# A minibinder against an SMI1/KNR4 family protein

A tryptophan on a loop marks the binding site of this target, an SMI1/KNR4 family protein from Arachnia propionica. The binder has 64 residues and meets the site with two helices. All structures and outcomes here are model predictions, and experiments might show something different.

Target sequence: MEPEEFHDRIWEILDPVDEEAFEPIAAEGASDEAVRDLEELVGGTLPRWLVGLCQSTNGLLITAREEVWPSGKAFDIAPAWTFWRGLVVLGIEHESLPEWATIAQAWHRLQEAGVQDVLPLLRIEGDGECVWGLRIRDGRVTEDLVEVVDDEVTPIEGTFLDLYELQIKELVARQREMADLLAKRERPRRAY

Starting binder: RGAWEELMERRLPSLIEYAREFMREFGDDPEAREYLKRMLEFFREYFSDPQKDKVDALMRELGL

A model of the two together, with the target as the first chain:
Amino acid sequence: MEPEEFHDRIWEILDPVDEEAFEPIAAEGASDEAVRDLEELVGGTLPRWLVGLCQSTNGLLITAREEVWPSGKAFDIAPAWTFWRGLVVLGIEHESLPEWATIAQAWHRLQEAGVQDVLPLLRIEGDGECVWGLRIRDGRVTEDLVEVVDDEVTPIEGTFLDLYELQIKELVARQREMADLLAKRERPRRAY
Amino acid sequence: RGAWEELMERRLPSLIEYAREFMREFGDDPEAREYLKRMLEFFREYFSDPQKDKVDALMRELGL
Repeated sequence: MEPEEFHDRIWEILDPVDEEAFEPIAAEGASDEAVRDLEELVGGTLPRWLVGLCQSTNGLLITAREEVWPSGKAFDIAPAWTFWRGLVVLGIEHESLPEWATIAQAWHRLQEAGVQDVLPLLRIEGDGECVWGLRIRDGRVTEDLVEVVDDEVTPIEGTFLDLYELQIKELVARQREMADLLAKRERPRRAY
Repeated sequence: RGAWEELMERRLPSLIEYAREFMREFGDDPEAREYLKRMLEFFREYFSDPQKDKVDALMRELGL
């Protein structure tokens, strides 16, 4: 897929997402030097569509706004998913992109776990255990999509865009479930 | 000063409020306290260095 088409598809998938509920946030585009530094780090040439994305939309977070996900009031005794309010497309090193949203930091975490041939690209905001990425083979980042949980790498069918679209839909569904839980909690409790 | 940093600045007060409410409701349970401690340590890494200091101060306030 051509870089411009891929970039357009990333944003087109967001068209039906309610802007009053979700906020897209991106950092400044990566330099050619930052791209080369990342390719040297991971030992693989990046796909043109990924370079094109990160030089225009570098580190993309789609996250629920506080008005529809007020985390200070949305607790439960087992509330881990109450913090899974966004989706992060990891970016290339830039001063406007926090280190935790970079491919490079996620790569280093994978090395520490013993996972050496995956380029990390996508994660749920606030999820410390799961990342999705692409296999690296023969000095190239491939289109082979994988899920990494701790040190276990599982192939996934479909493209990165298929996964991205699925995870956007899952994010919207989680927000609806959160809204339902909050509505129940805000209701007067006369039947107690 | 990027949009990402501004987002995290907006979220820190909500995390603080959550932690205080959690301790009010569950603070007598040692397992709940340990859960909150681990959660705060995890989310601490998403904040800038000055904001990390505020998370550390919160943990001291709560006895974590």

At the start, binder Trp4 on helix 1 lies in a mostly nonpolar pocket formed by that tryptophan, target Trp100, and neighbours including Ile25 and Leu61. Helix 2 runs past target Pro79, Phe83 and Gly126. All mutations are in the binder, and each mutant is built on and compared with the best design so far.

## The Trp100 pocket and the Phe75 loop

W4F/F26N outperforms the start in silico and is carried forward. Binder Phe4 keeps most of the pocket contacts, exchanging target Leu60 for Ala26, while binder position 26 lets go of target Ile77. The pose also shifts, so neither mutation can take the credit alone.

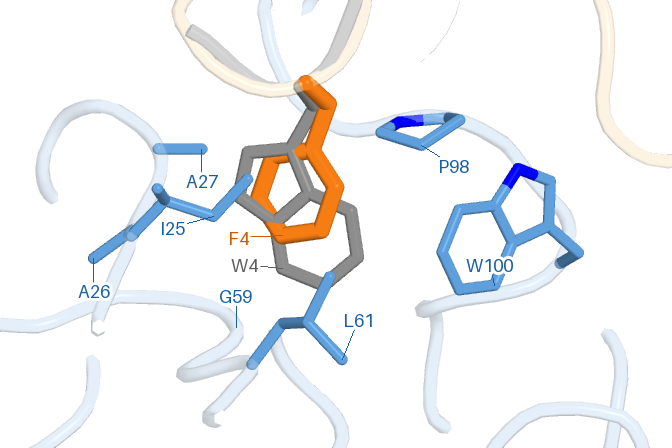
W4F, old side chain gray and new orange, with target residues including Ile25, Leu61 and Trp100 in blue. In every panel, a dashed line is a polar contact in that particular model; some don't hold up in repeat predictions, and the text doesn't count them.

With L7F/Y35F, the modelled interface deteriorates sharply, and both mutations are dropped. Beforehand, binder Leu7 rests on target Ile25 and Thr63, and binder Tyr35 on target Phe75 and Pro79. The mutant cannot be placed reliably, so contacts offer no explanation.

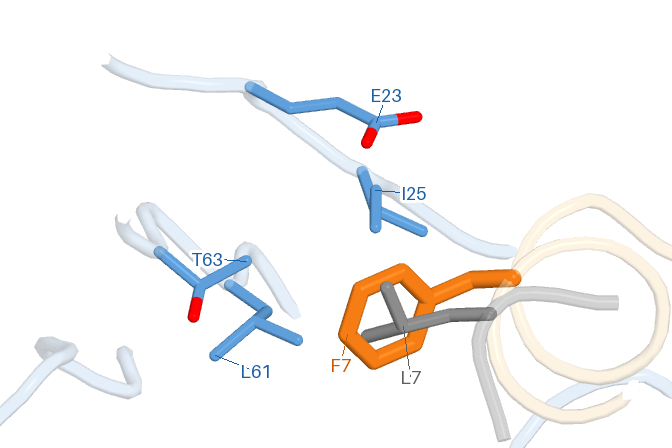
L7F beside target Glu23, Ile25, Leu61 and Thr63.

Predicted affinity rises with Y35F/F43Q, and both helix 2 mutations are kept. Without the hydroxyl, binder Phe35 adds target Phe83 to its contacts with Phe75 and Pro79. Binder Gln43 only grazes target Phe83, where the old ring covered both Thr82 and Phe83. Position 35 may be taking over some of that nonpolar packing.

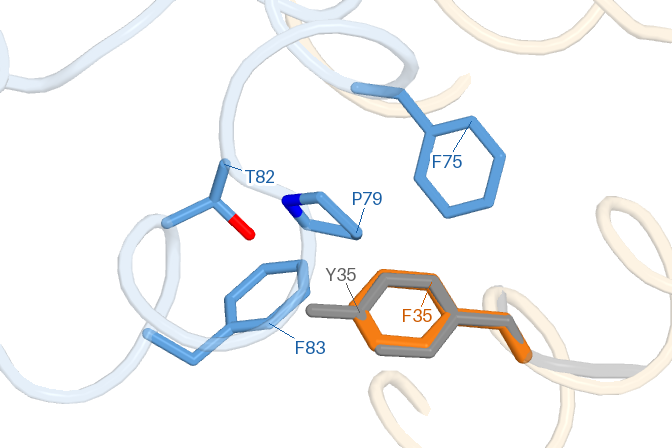
Y35F near target Phe75, Pro79 and Phe83, with the old binder laid onto the new pose.

F4W/F35Y ranks far worse, so both phenylalanines stay. Binder Trp4 refills the pocket and hydrogen-bonds to the backbone of target Gly59. Binder Tyr35 trades its packing on target Phe75, Pro79 and Phe83 for a bond to the Phe75 backbone and contact with Tyr192. The new hydrogen bonds apparently do not repay the lost nonpolar contact.

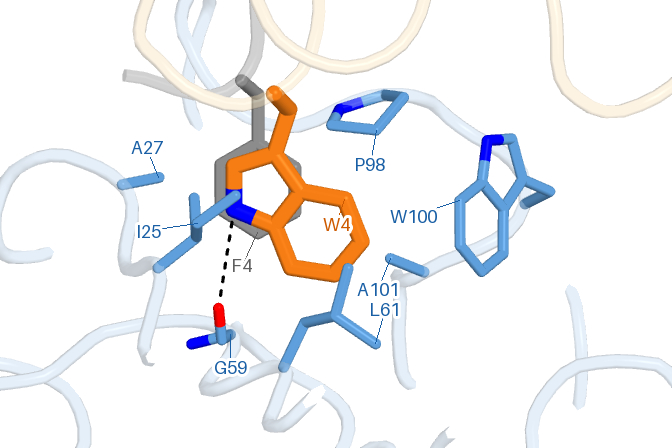
F4W among target Ile25, Gly59, Leu61 and Trp100.

L7I/F22Y underperforms in silico by a wide margin and is discarded. Branched close to the backbone, binder Ile7 keeps target Ile25 but meets Glu23 instead of Thr63. Binder Tyr22 loses the phenylalanine's contact with target Phe75. Either loss could loosen helix 1.

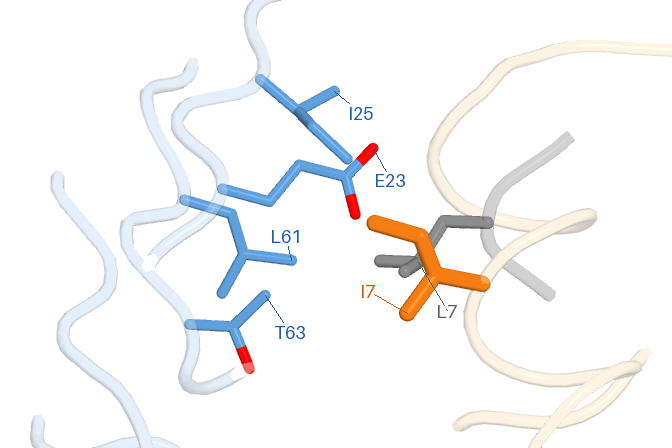
L7I with target Glu23, Ile25, Leu61 and Thr63.

## The polar patch around Glu66 and Glu125

Predicted affinity falls steeply with R11K/Y18W, which is not kept. Binder Arg11, on helix 1, hydrogen-bonds to target Thr63 and forms salt bridges with Glu66 and Glu125. Lysine keeps only the Glu125 bridge while remaining near the target's positive Arg85, perhaps because one amine cannot span as many partners as a guanidinium group. Binder position 18 also loses target Pro70 and Ser71, retaining Gly72.

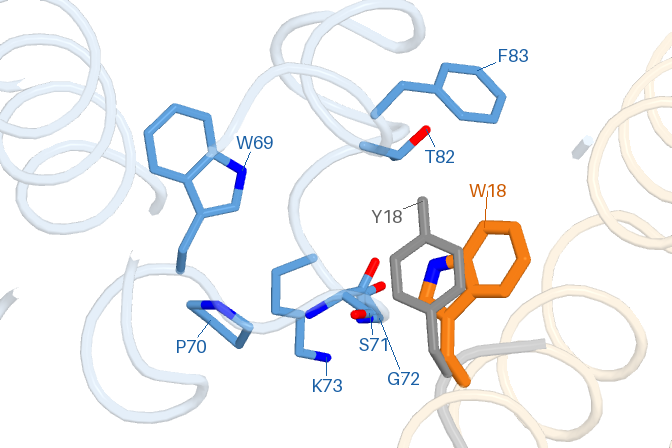
Y18W beside target Pro70, Ser71, Gly72 and Phe83.

R11Y/E25T ranks far worse and is set aside. It removes the charge of binder Arg11 and shortens binder Glu25, which lies against target Lys73. Lost charge pairing is a plausible cause, but there is no trustworthy pose to check.

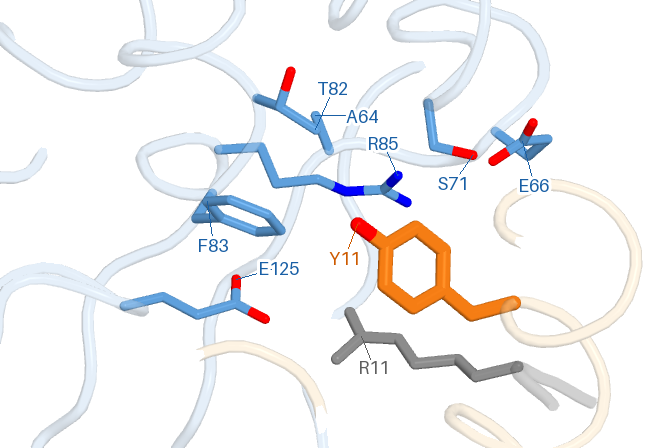
R11Y near target Glu66, Arg85 and Glu125.

The modelled interface deteriorates greatly with R11V/Y18V, and neither valine is retained. Binder Val11 can form none of the arginine's polar links and merely brushes target Arg85. Binder Val18 touches target Gly72 and Phe75 but leaves Pro70 and Ser71. Valine's low helix propensity may add to the cost.

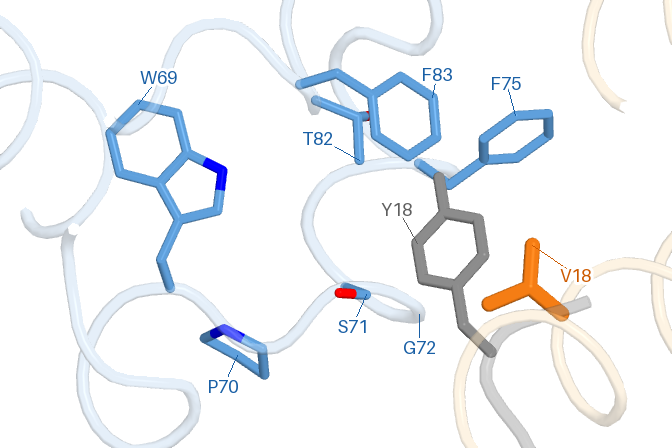
Y18V with target Pro70, Ser71, Gly72 and Phe75.

R11D/E45D heavily underperforms in silico and is rejected. Binder Glu45 has only a glancing contact with target Trp100 to lose, whereas binder Asp11 puts a negative charge where arginine paired with target Glu66 and Glu125. Repulsion seems likely, though the mutant's placement is too uncertain to show it.

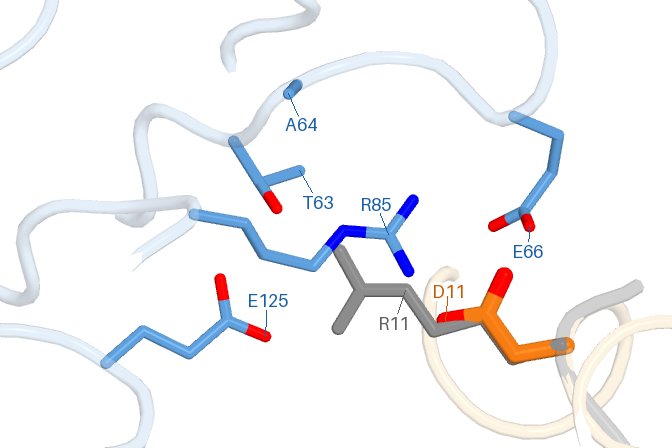
R11D laid onto the earlier design's pose, near target Thr63, Glu66, Arg85 and Glu125.

## The Lys73 loop and the pocket rim

E21D/F35M ranks about the same, leaving the best design so far unchanged. The shorter binder Asp21 loses the salt bridge to target Lys73, and binder Met35 keeps target Phe75 but not Pro79 or Phe83. Binder Gln43 now settles against target Phe83, which may partly compensate.

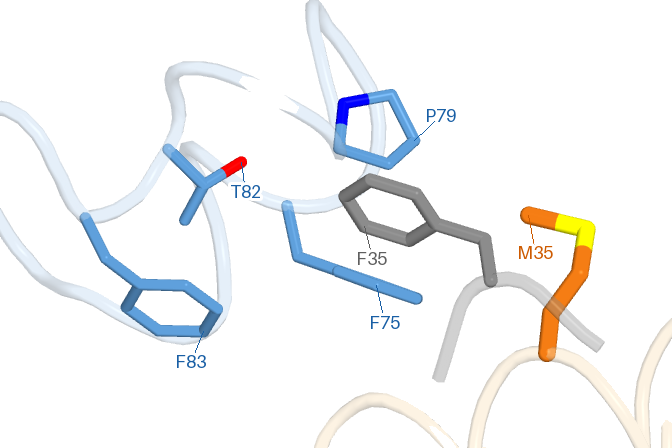
F35M beside target Phe75, Pro79 and Phe83.

With F4W/S14E, predicted affinity falls sharply, and the pair is dropped. Binder Trp4 keeps the pocket contacts and adds target Gly59 and Leu60. Binder Glu14 replaces serine's hydrogen bond to target Glu66 with a nearby like charge. That repulsion is a reasonable suspect, although the tryptophan may contribute.

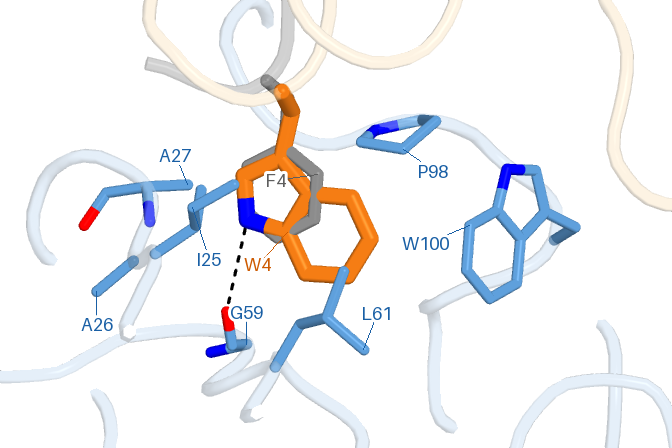
F4W surrounded by target Ile25, Ala26, Leu61 and Trp100.

The modelled interface improves with G2T/R24E, which becomes the best design so far. Neither original residue has a lasting target contact. Binder Thr2, in the loop before helix 1, now rests on target Ser96, while binder Glu24 just reaches target Lys73, where a negative charge should be more welcome than arginine.

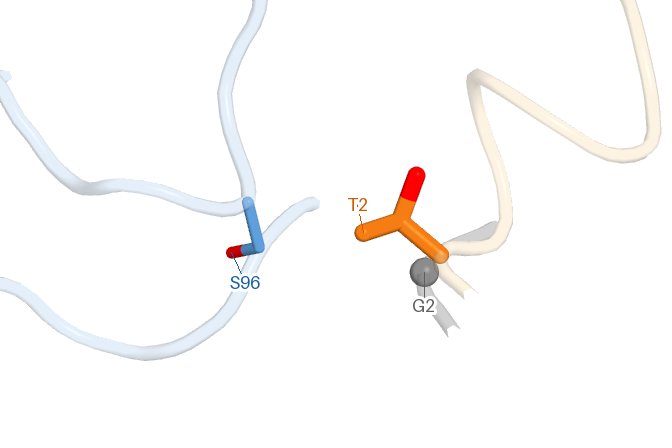
G2T next to target Ser96.

S14A/F22A leaves predicted affinity essentially level and is not adopted. Binder Ala14 gives up the hydrogen bond to target Glu66, yet binder Ala22 still meets target Gly72 and Phe75. Binder Tyr18 and Leu36 gain contact with target Phe75, possibly covering for the missing ring.

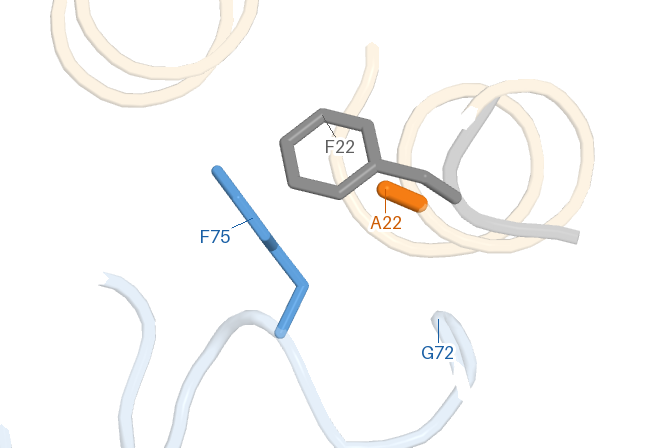
F22A with target Gly72 and Phe75.

## Around Trp100 and the Gly126 loop

L7F/F42L ranks better, and both mutations are carried forward. Binder Phe7 keeps target Ile25 and Thr63 and extends to Leu61 and Trp100, while binder position 42 still only skims target Gly126 and Gly128. Binder Met8 gains target Trp100, and binder Phe4 gains target Ala101, suggesting a better-filled pocket. L7F fared badly earlier alongside Y35F, so its effect seems to depend on the rest of the binder.

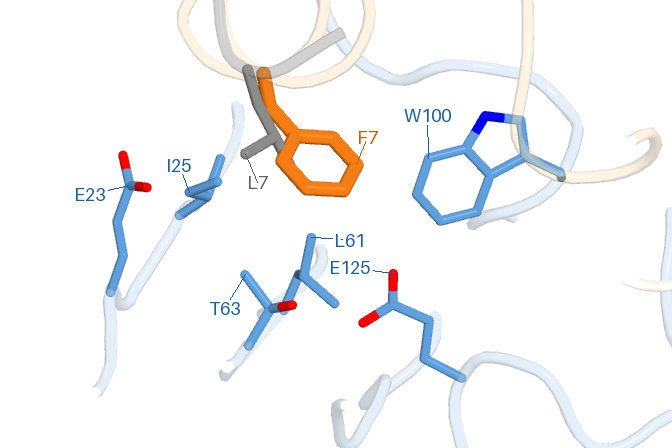
L7F among target Ile25, Leu61, Thr63 and Trp100.

E25R/F47W underperforms badly in silico and is discarded. Binder Arg25 leaves target Lys73, perhaps repelled, and hardly reaches Asp76. In a binder loop, Trp47 loses the old ring's faint contact with target Trp100. Binder Met8, Tyr18 and Glu21 also lose links to target Trp100, Thr82 and Gly72, respectively, which a new salt bridge from binder Glu45 to target Arg123 apparently cannot offset.

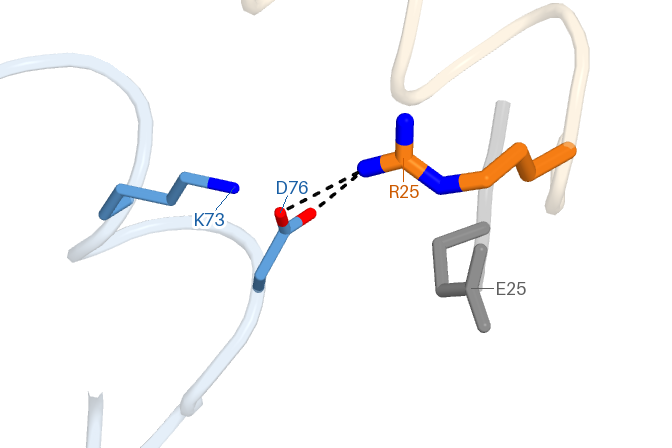
E25R near target Lys73 and Asp76.

Predicted affinity falls with F22M/Y46L, so neither mutation is kept. Binder Met22 preserves contact with target Gly72 and Phe75. Binder Leu46, on helix 2, stays on target Trp100 and forms a backbone hydrogen bond there, but loses tyrosine's packing on Glu125 and Gly126 and its bond to the Gly126 backbone. Binder Phe4 and Met8 shed pocket contacts too. Position 46 looks the likelier cause.

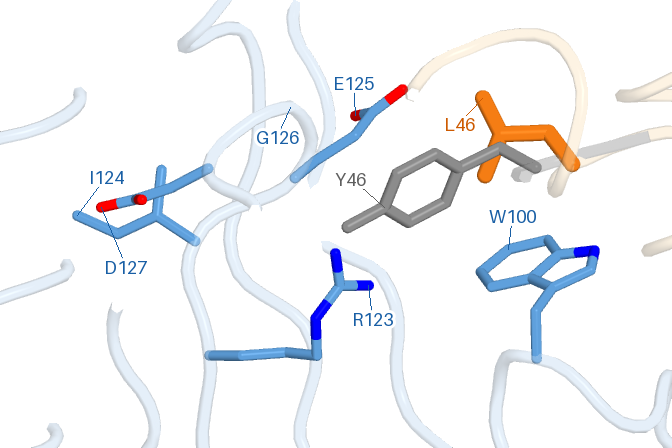
Y46L beside target Trp100, Glu125 and Gly126.

## The whole interface

The best design overall carries G2T/W4F/L7F/R24E/F26N/Y35F/F42L/F43Q. It ranks far better than the start, and its interface is predicted with confidence.

Final binder: RTAFEEFMERRLPSLIEYAREFMEENGDDPEAREFLKRMLELQREYFSDPQKDKVDALMRELGL

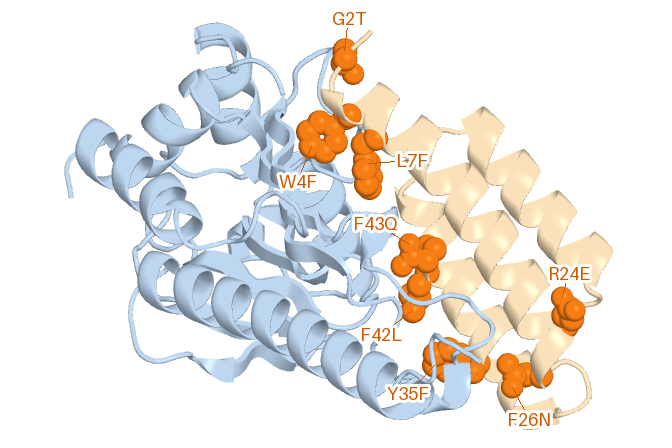
The final complex, with the target pale blue, the binder pale orange and side chains that differ from the start as orange spheres.

The predictions favor nonpolar packing at both ends of the site, with polar links between, although paired mutations leave individual contributions uncertain. At the target's Trp100 pocket, they favor phenylalanine at binder positions 4 and 7, supported by Met8, and a tyrosine at 46 that reaches the target's Gly126 backbone. At the other end, binder Phe35 covers target Phe75, Pro79 and Phe83, while binder Tyr18 lies along target Pro70 to Gly72.

In the middle, they favor arginine at binder position 11, bridging target Glu66 and Glu125; every mutant replacing it ranks far worse. Glutamates at binder positions 21, 24 and 25 suit the surroundings of target Lys73. Some substitutions appear tolerable, including alanine at binder positions 14 and 22 and methionine at 35.

The modelled results argue against tryptophan at binder position 4, acidic side chains facing target Glu66, a positive charge at binder position 25, and replacements for the tyrosines at 18 and 46 that give up their contacts with the target's loops.